# Editing an antibody Fv against bacterial dodecin

The binder, an antibody Fv, covered a patch of bacterial dodecin formed by one face of a helix, an exposed β-strand and the loop joining them. All structures and outcomes described here were predicted by computation, and none was measured in an experiment.

Target sequence: MGDHIYKIIELAGSSTTTVEDAIQNAIARASKTIRNMRWFEVIETRGRIENGKVARWEVIIKVGFVLEDTL

Starting design: VH: EVQLVESGGGLVQPGGSLRLSCAASGFTLRNYGMHWVRQAPGKGLEWVASIISKLSITSYADSVKGRFTISADTSKNTAYLQMNSLRAEDTAVYYCARDRGSVGGRLRYDLDIPLDYWGQGTLVTVSS VL: DIQMTQSPSSLSASVGDRVTITCRASQSNGLIVAWYQQKPGKAPKLLIYSADKLQSGVPSRFSGSRSGTDFTLTISSLQPEDFATYYCQQSNNFSLTFGQGTKVEIK

Structure prediction before any mutation:
């Protein structure tokens, strides 16, 4: 990464299968509206428990991106 | 010294299977993404598959989805490419490569994936 | 899928010439380009990452730049050892795409 100024957003991803899928879901959704994403950072993982089992994985990530006109 | 050594290539009939290995030394494979890139004779580079071991994230080129599986064994510091249902168009030299990895042991991962070290490749020939 | 189109597909140049190779992405979103050099019978070598950052150990005659969806690799003064094929590559959502390559032949 260069000496860019990054805008940073926080996203919550989720998945009924894996933490990895929750991360990928968040990145995929962000990519539809955010251009020039450069990195992500995993902040937190959580599990929703139902009937003694993990029913849903949740992840909080930060995503850094560069404004298009400043590249 | 960072080094990647591919093995497991050879001659195989269409519909057959091969497993490629990429033995890594000089770095801890778990902290990096590992990638397979192939090159058919006289042709350009084609990305095949990637794995980020720490996050268990895998990705595949459309041309190999459902047939190839990338994996890693961090205890052996080795990445693998399982190739099933091989076709003539899979004939190529297969390189393994690593990216620049995670920054400072943090959970931060760059979405820019340059491949800074490459092995010397292993030839896979698929023909009758 | 994002496609990377390199031009020219081949070129011939003399030692000392300035050489420019262009890579155009089919989409502008998420475009971060790396450049590689590959000599016959050898694995590719990373030259430029993040469009314009020089990889450690690469001579300063190599540079990269971006204008919109066009990415450029420049060799300011071609040397005999620069005879090779050059590839651009970009990443998008954990997937990689290479350009088709540019063969540089030294006269």
């Amino acid at each position: 990464m260069g000496d860019h100024i990054y805008k940073i957003i926080e996203l919550a991803g989720s998945s009924t299968t894996t933490v990895e899928d929750a991360i990928q879901n968040a990145i995929a959704r962000a990519s539809k509206t955010i251009r020039n994403m450069r990195w992500f950072e995993v902040i937190e993982t959580r599990g929703r428990i139902e009937n003694g089992k993990v029913a849903r994985w949740e992840v909080i990530i930060k995503v850094g991106f560069v404004l298009e006109d400043t590249l | 010294e960072v080094q990647l050594v591919e093995s497991g290539g050879g001659l195989v009939q269409p519909g057959g299977s091969l497993r490629l290995s990429c033995a890594a030394s000089g770095f801890t494979l778990r902290n990096y993404g590992m990638h397979w890139v192939r090159q058919a004779p006289g042709k350009g580079l084609e990305w095949v598959a990637s794995i980020i071991s720490k996050l268990s994230i895998t990705s595949y080129a459309d041309s190999v989805k459902g047939r190839f599986t990338i994996s890693a064994d961090t205890s052996k510091n080795t990445a693998y490419l399982q190739m099933n249902s091989l076709r003539a168009e899979d004939t190529a030299v297969y390189y393994c490569a690593r990216d620049r990895g995670s920054v400072g042991g943090r959970l931060r991962y760059d979405l820019d994936i340059p491949l800074d070290y490459w092995g010397q490749g292993t030839l896979v020939t698929v023909s009758s | 899928d994002i496609q990377m189109t390199q031009s020219p597909s081949s070129l011939s140049a003399s030692v000392g010439d300035r050489v420019t190779i262009t890579c155009r992405a089919s989409q502008s979103n998420g475009l971060i380009v790396a450049w590689y050099q590959q000599k016959p019978g050898k694995a590719p070598k990373l030259l430029i990452y993040s469009a314009d950052k020089l990889q450690s150990g690469v001579p300063s005659r190599f540079s990269g730049s971006r204008s919109g969806t066009d990415f450029t690799l420049t060799i300011s003064s071609l040397q005999p050892e620069d005879f090779a094929t050059y590839y651009c590559q970009q990443s998008n959502n954990f997937s990689l795409t290479f350009g088709q390559g540019t063969k540089v032949e030294i006269k």

Numbering ran sequentially along each chain. Binder residues are marked VH or VL, and unmarked residues belong to dodecin.

At the start, CDR-H3 lay along the strand, with VH Leu107, VH Tyr109 and VH Leu111 forming backbone hydrogen bonds to Val42, Phe40 and Arg38, respectively. CDR-H2 and CDR-L3 reached the helix, while CDR-L1 met the loop at Arg35. Each trial edited the best design so far, the incumbent, and was compared with it.

## VH L111F + VH P114S + VL L31R

VH Leu111 packed against Met37, Arg38, Trp39 and Phe40, whereas VH Pro114 and VL Leu31 had no lasting target contact. The variant's predicted binding was judged far better, and it became the incumbent. VH Phe111 kept the backbone bond to Arg38 and exchanged the Met37 contact for Ile27. VL Arg31 grazed Arg38, and VH Ser114 made no steady contact. Elsewhere, VL Asn93 gained Ile27 and VL Asn29 stopped packing on Arg35. The larger ring plausibly filled the hydrophobic space between strand and helix, although no edit was isolated.

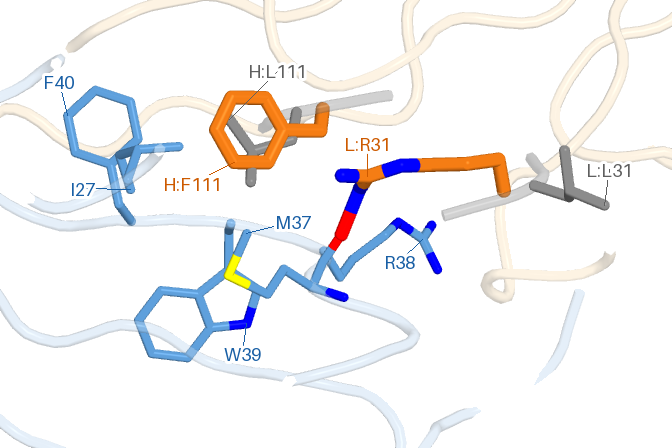
VH L111F and VL L31R near Ile27 and Met37 through Phe40, with old side chains gray, new ones orange and target residues blue. Throughout, dashed lines are the polar contacts of just the one model drawn; the description keeps to bonds found in a majority of the models.

## VH F111M + VL G30H

VH Phe111 lay against Ile27 and Arg38 through Phe40, and VL Gly30 made a backbone hydrogen bond to Asn36. With these edits, the modelled complex appeared far less stable than the incumbent. No reliable pose emerged. Flexible methionine may have replaced the flat ring poorly, or histidine may have strained a loop suited to glycine.

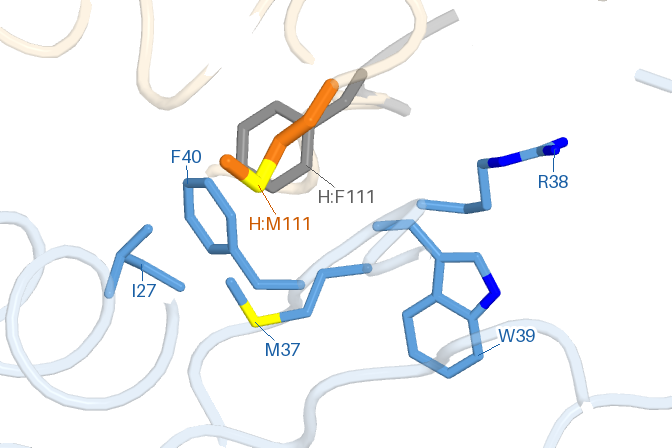
VH F111M beside Ile27, Met37, Arg38, Trp39 and Phe40.

## VH S56D + VH L107Y

VH Ser56 brushed Glu20, while VH Leu107 packed on Val42 and paired with its backbone. The predicted effect was a large reduction in binding. The variant could not be placed with confidence. Aspartate might have been repelled by Glu20, and tyrosine might have crowded the strand pairing.

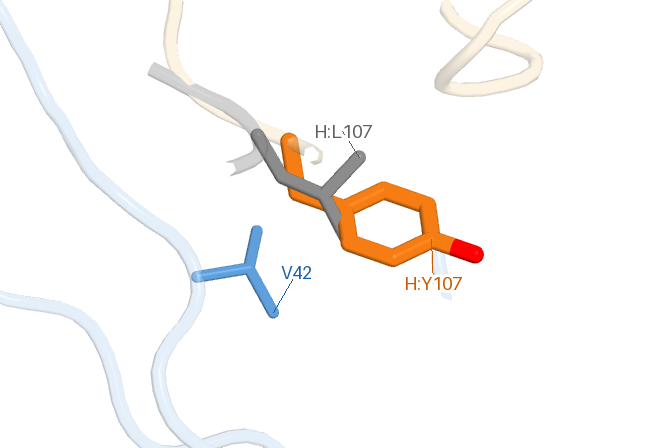
VH L107Y beside Val42.

## VH L55I + VH D112L

VH Leu55 rested on Phe40, and VH Asp112 formed a salt bridge with Arg38. These edits were predicted to weaken binding greatly. The pose was uncertain, but leucine could not have preserved the charge pair, and β-branched isoleucine may have fitted Phe40 less well.

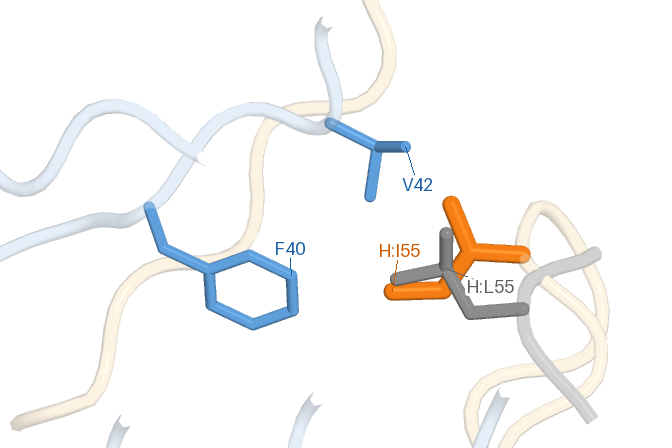
VH L55I near Phe40 and Val42.

## VH S53A + VH F111L + VL R31L

VH Ser53 had no steady contact, VH Phe111 bridged helix and strand, and VL Arg31 lightly touched Arg38. Predicted binding was judged far worse. No dependable pose was obtained. Restoring both original leucines may have undone the earlier gain, though losing the hydroxyl of VH Ser53 could also have disturbed CDR-H2.

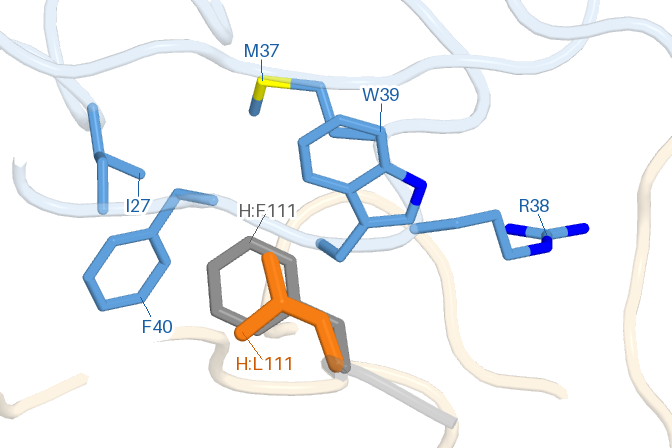
VH F111L beside Ile27 and Met37 through Phe40.

## VH R108M + VL F94W

VH Arg108 lay across Trp39 and Glu41, and VL Phe94 packed on Ile27 and Phe40. The computed complex appeared much less stable with this pair. Its geometry remained unresolved. Methionine removed a positive charge beside Glu41, while tryptophan may have been too bulky for the space between helix and strand.

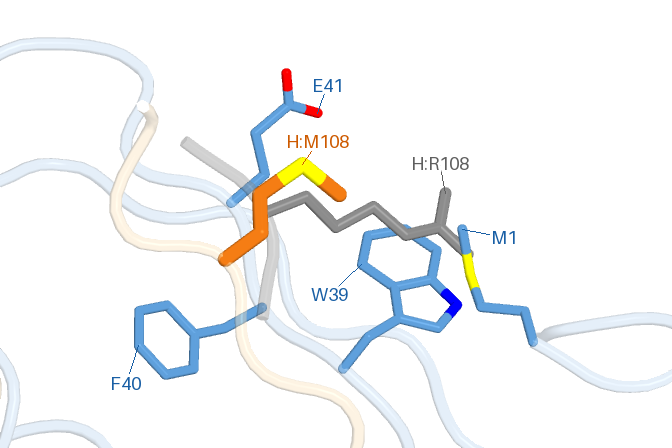
VH R108M near Trp39, Phe40 and Glu41.

## VH L55H + VL F94T

VH Leu55 and VL Phe94 both touched Phe40, the latter also reaching Ile27. The expected effect on binding was a steep reduction. No trustworthy placement was found. Both replacements were more polar, and probably covered this hydrophobic surface less well.

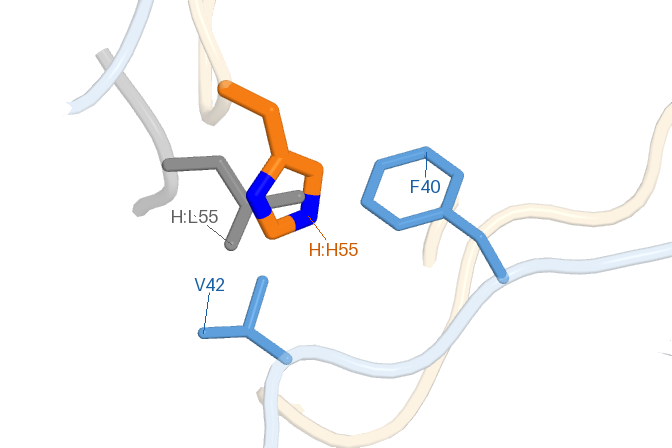
VH L55H near Phe40 and Val42.

## VH L107Y + VH R108W

VH Leu107 held Val42, and its neighbour VH Arg108 packed on Trp39 and Glu41. The pair sharply weakened predicted binding. Again the pose was indeterminate. Adjacent large rings may have hindered strand pairing, and the positive charge was gone. Tyrosine at VH 107 had now featured in two losses, though never alone.

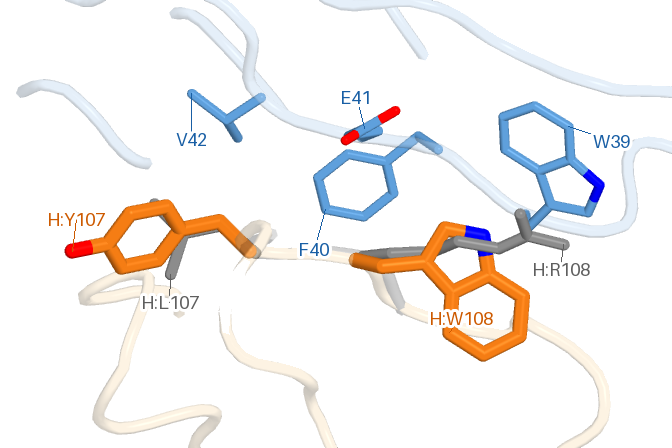
VH L107Y and VH R108W along Trp39, Phe40, Glu41 and Val42.

## VH S56N + VH D110S

VH Ser56 made only glancing contact with Glu20, whereas VH Asp110 packed on Arg38 and formed a salt bridge with it. Modelled binding was judged better, and this variant became the incumbent. VH Asn56 packed on Glu20 and hydrogen-bonded to it, while VH Ser110 only skimmed Arg38 and Trp39. A longer, neutral hydrogen-bond donor plausibly suited the glutamate. The salt bridge was dispensable in this combination, but the two contributions could not be separated.

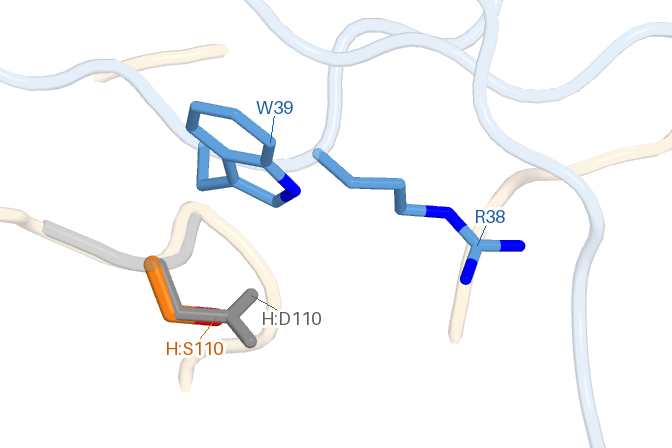
VH D110S beside Arg38 and Trp39.

## VH L55F + VL G30A

VH Leu55 packed on Phe40, and the backbone of VL Gly30 now hydrogen-bonded to Arg38. Carrying these edits, the predicted complex appeared far less stable. VH Phe55 spread over Ile23, Phe40 and Val42, while VL Ala30 lost steady contact. The salt bridge to Glu41 passed from VH Arg106 to VH Arg108. The lost hydrogen bond, or an awkward fit of the ring, may have outweighed the wider packing.

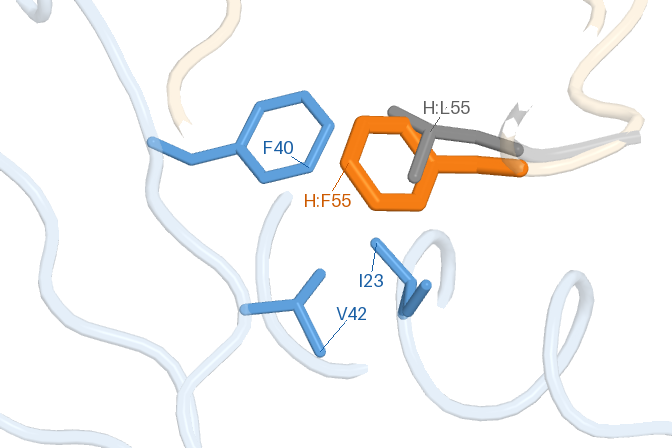
VH L55F among Ile23, Phe40 and Val42.

## VH D99A + VL N93L

VH Asp99 had no persistent target contact, and VL Asn93 packed on Ile27. These edits did essentially nothing to predicted binding, so the incumbent was retained. VL Leu93 reached both Ile27 and Met37, VH Ala99 stayed off the target, and VL Ile32 lost its packing on Arg38. Any benefit from the hydrophobic contact may have been offset by that loss or by removing the aspartate.

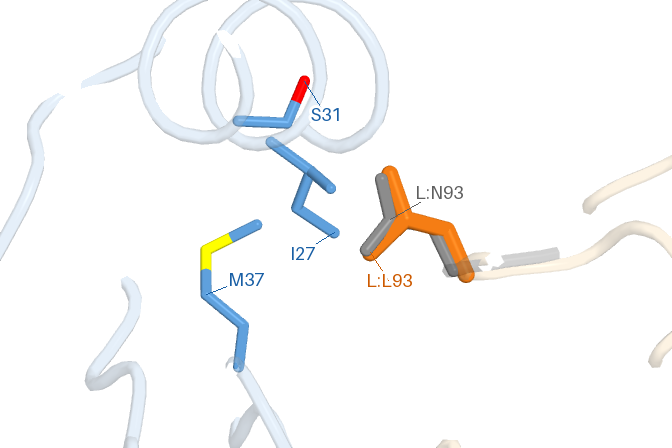
VL N93L near Ile27, Ser31 and Met37.

## VH R108E + VL N29D + VL S50V

VH Arg108 packed on Trp39 and Glu41, VL Asn29 made a backbone hydrogen bond to Asn36, and VL Ser50 had no steady contact. The combination was predicted to weaken binding severely. No convincing pose resulted. Charge reversal beside Glu41 was a likely cause, although the VL edits may have contributed.

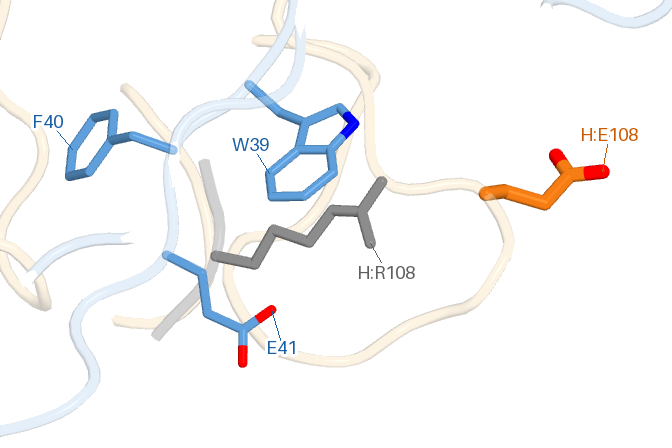
VH R108E near Trp39, Phe40 and Glu41, with the variant superimposed on the earlier design's pose.

## VH L55F + VL V33L

VH Leu55 sat on Phe40, while VL Val33 did not engage the target. The variant's computed binding was judged far worse. VH Phe55 touched Phe40 and Val42, VL Leu33 made no lasting contact, and VH Arg108 gained a salt bridge to Glu41. Those contacts did not explain the loss, but its recurrence with VL Gly30 intact cast suspicion on the phenylalanine.

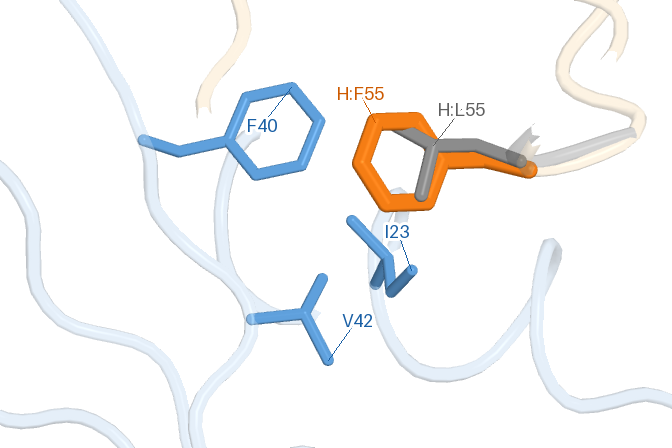
VH L55F near Ile23, Phe40 and Val42.

## VH N31G + VH L55F

VH Asn31 in CDR-H1 made no steady contact, and VH Leu55 contacted Phe40. The modelled complex appeared much less stable than the incumbent. VH Gly31 remained uninvolved, while VH Phe55 packed on Ile23, Phe40 and Val42. VH Ile57 gained Glu20, and VH Arg108 again paired with Glu41. Large losses with three different partner edits suggested that phenylalanine suited VH 55 poorly, despite touching more of the target.

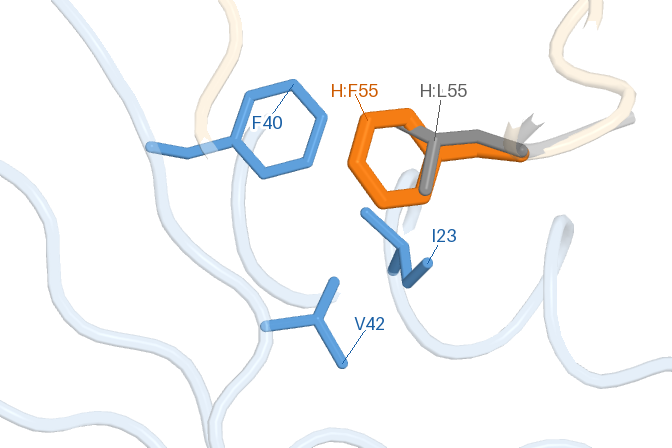
VH L55F with Ile23, Phe40 and Val42.

## VH G101I + VL N93L

VH Gly101 in CDR-H3 had no stable target contact, and VL Asn93 lay against Ile27. The predicted effect was to improve binding, and the variant became the incumbent. VL Leu93 again covered Ile27 and Met37, this time without VL Ile32 losing Arg38, and VH Arg108 gained the Glu41 salt bridge. VH Ile101 made no steady contact but may have stiffened its loop. Since VL N93L had been neutral alongside VH D99A, the partner edit apparently mattered.

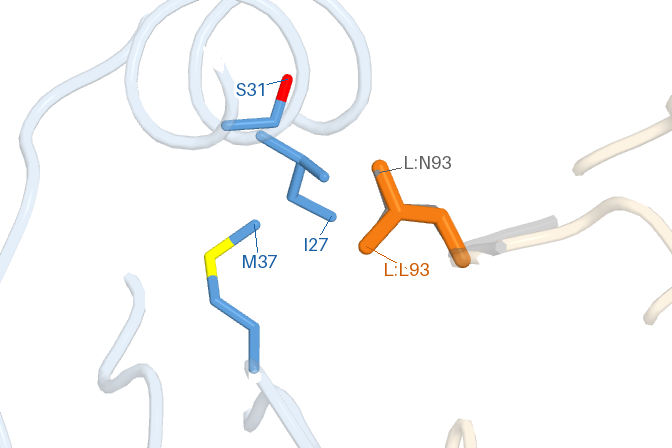
VL N93L beside Ile27, Ser31 and Met37.

## VH R108Y + VH D112Q

VH Arg108 packed on Trp39 and Glu41 and formed a salt bridge with the latter, while VH Asp112 now only grazed Arg38. These edits greatly weakened predicted binding. VH Tyr108 kept Trp39 but lost Glu41, VH Gln112 packed on Arg38, and VH Leu107 lost its backbone bond to Val42. Removing the charge pair and loosening the strand pairing probably both contributed.

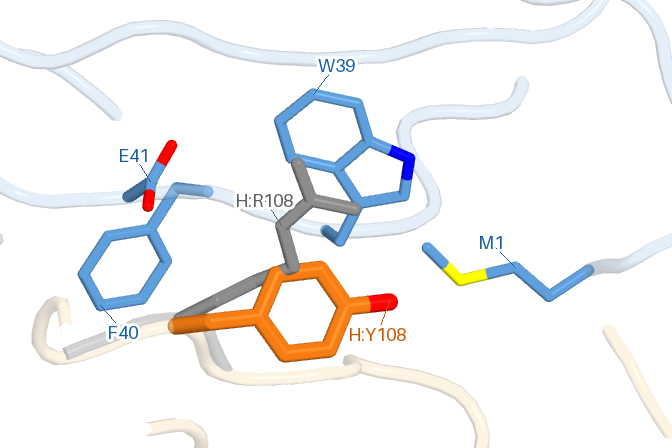
VH R108Y near Trp39, Phe40 and Glu41.

## The resulting design

The best design overall carried VH S56N + VH G101I + VH D110S + VH L111F + VH P114S and VL L31R + VL N93L. It was predicted to bind far better than the starting design, with a confidently modelled interface.

Final design: VH: EVQLVESGGGLVQPGGSLRLSCAASGFTLRNYGMHWVRQAPGKGLEWVASIISKLNITSYADSVKGRFTISADTSKNTAYLQMNSLRAEDTAVYYCARDRISVGGRLRYSFDISLDYWGQGTLVTVSS VL: DIQMTQSPSSLSASVGDRVTITCRASQSNGRIVAWYQQKPGKAPKLLIYSADKLQSGVPSRFSGSRSGTDFTLTISSLQPEDFATYYCQQSNLFSLTFGQGTKVEIK

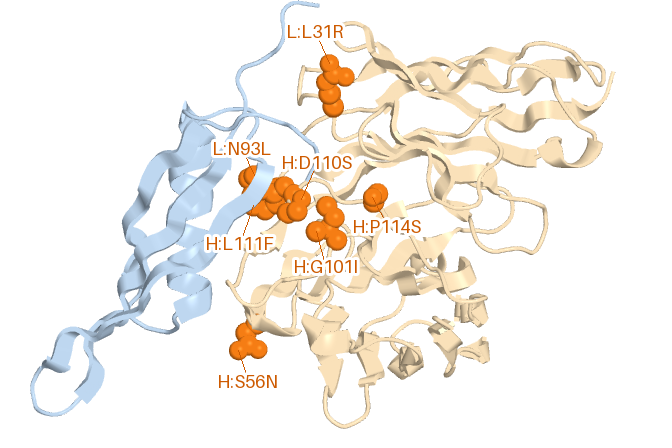
The whole final complex, with dodecin pale blue, the binder pale orange and side chains that differ from the start as orange spheres.

## What dodecin asked of a binder

The predictions favoured a CDR-H3 paired with the exposed strand through the backbones of VH Leu107, VH Tyr109 and VH Phe111. Beside it, the hydrophobic surface of Ile27, Met37 and Phe40 was best covered by phenylalanine at VH 111 and VL 94 and leucine at VH 55 and VL 93.

Around that core, they favoured complementary polar groups: a neutral amide at VH 56 for Glu20, and arginine at VH 108, whose long side chain could lie on Trp39 while its charge met Glu41. In the final model, VL Arg31 and the framework residue VL Arg66 also formed salt bridges with Asp69.

Because edits always came in groups, these preferences remained inferences. The predictions argued most consistently against replacing VH Leu55, particularly with phenylalanine, or VH Arg108. Large losses also accompanied tyrosine at VH 107, aspartate facing Glu20, non-aromatic residues at VH 111, and the replacements tried for VH Asp112, VL Gly30 and VL Phe94. Well-matched size and charge appeared to matter more than simply touching more of the target.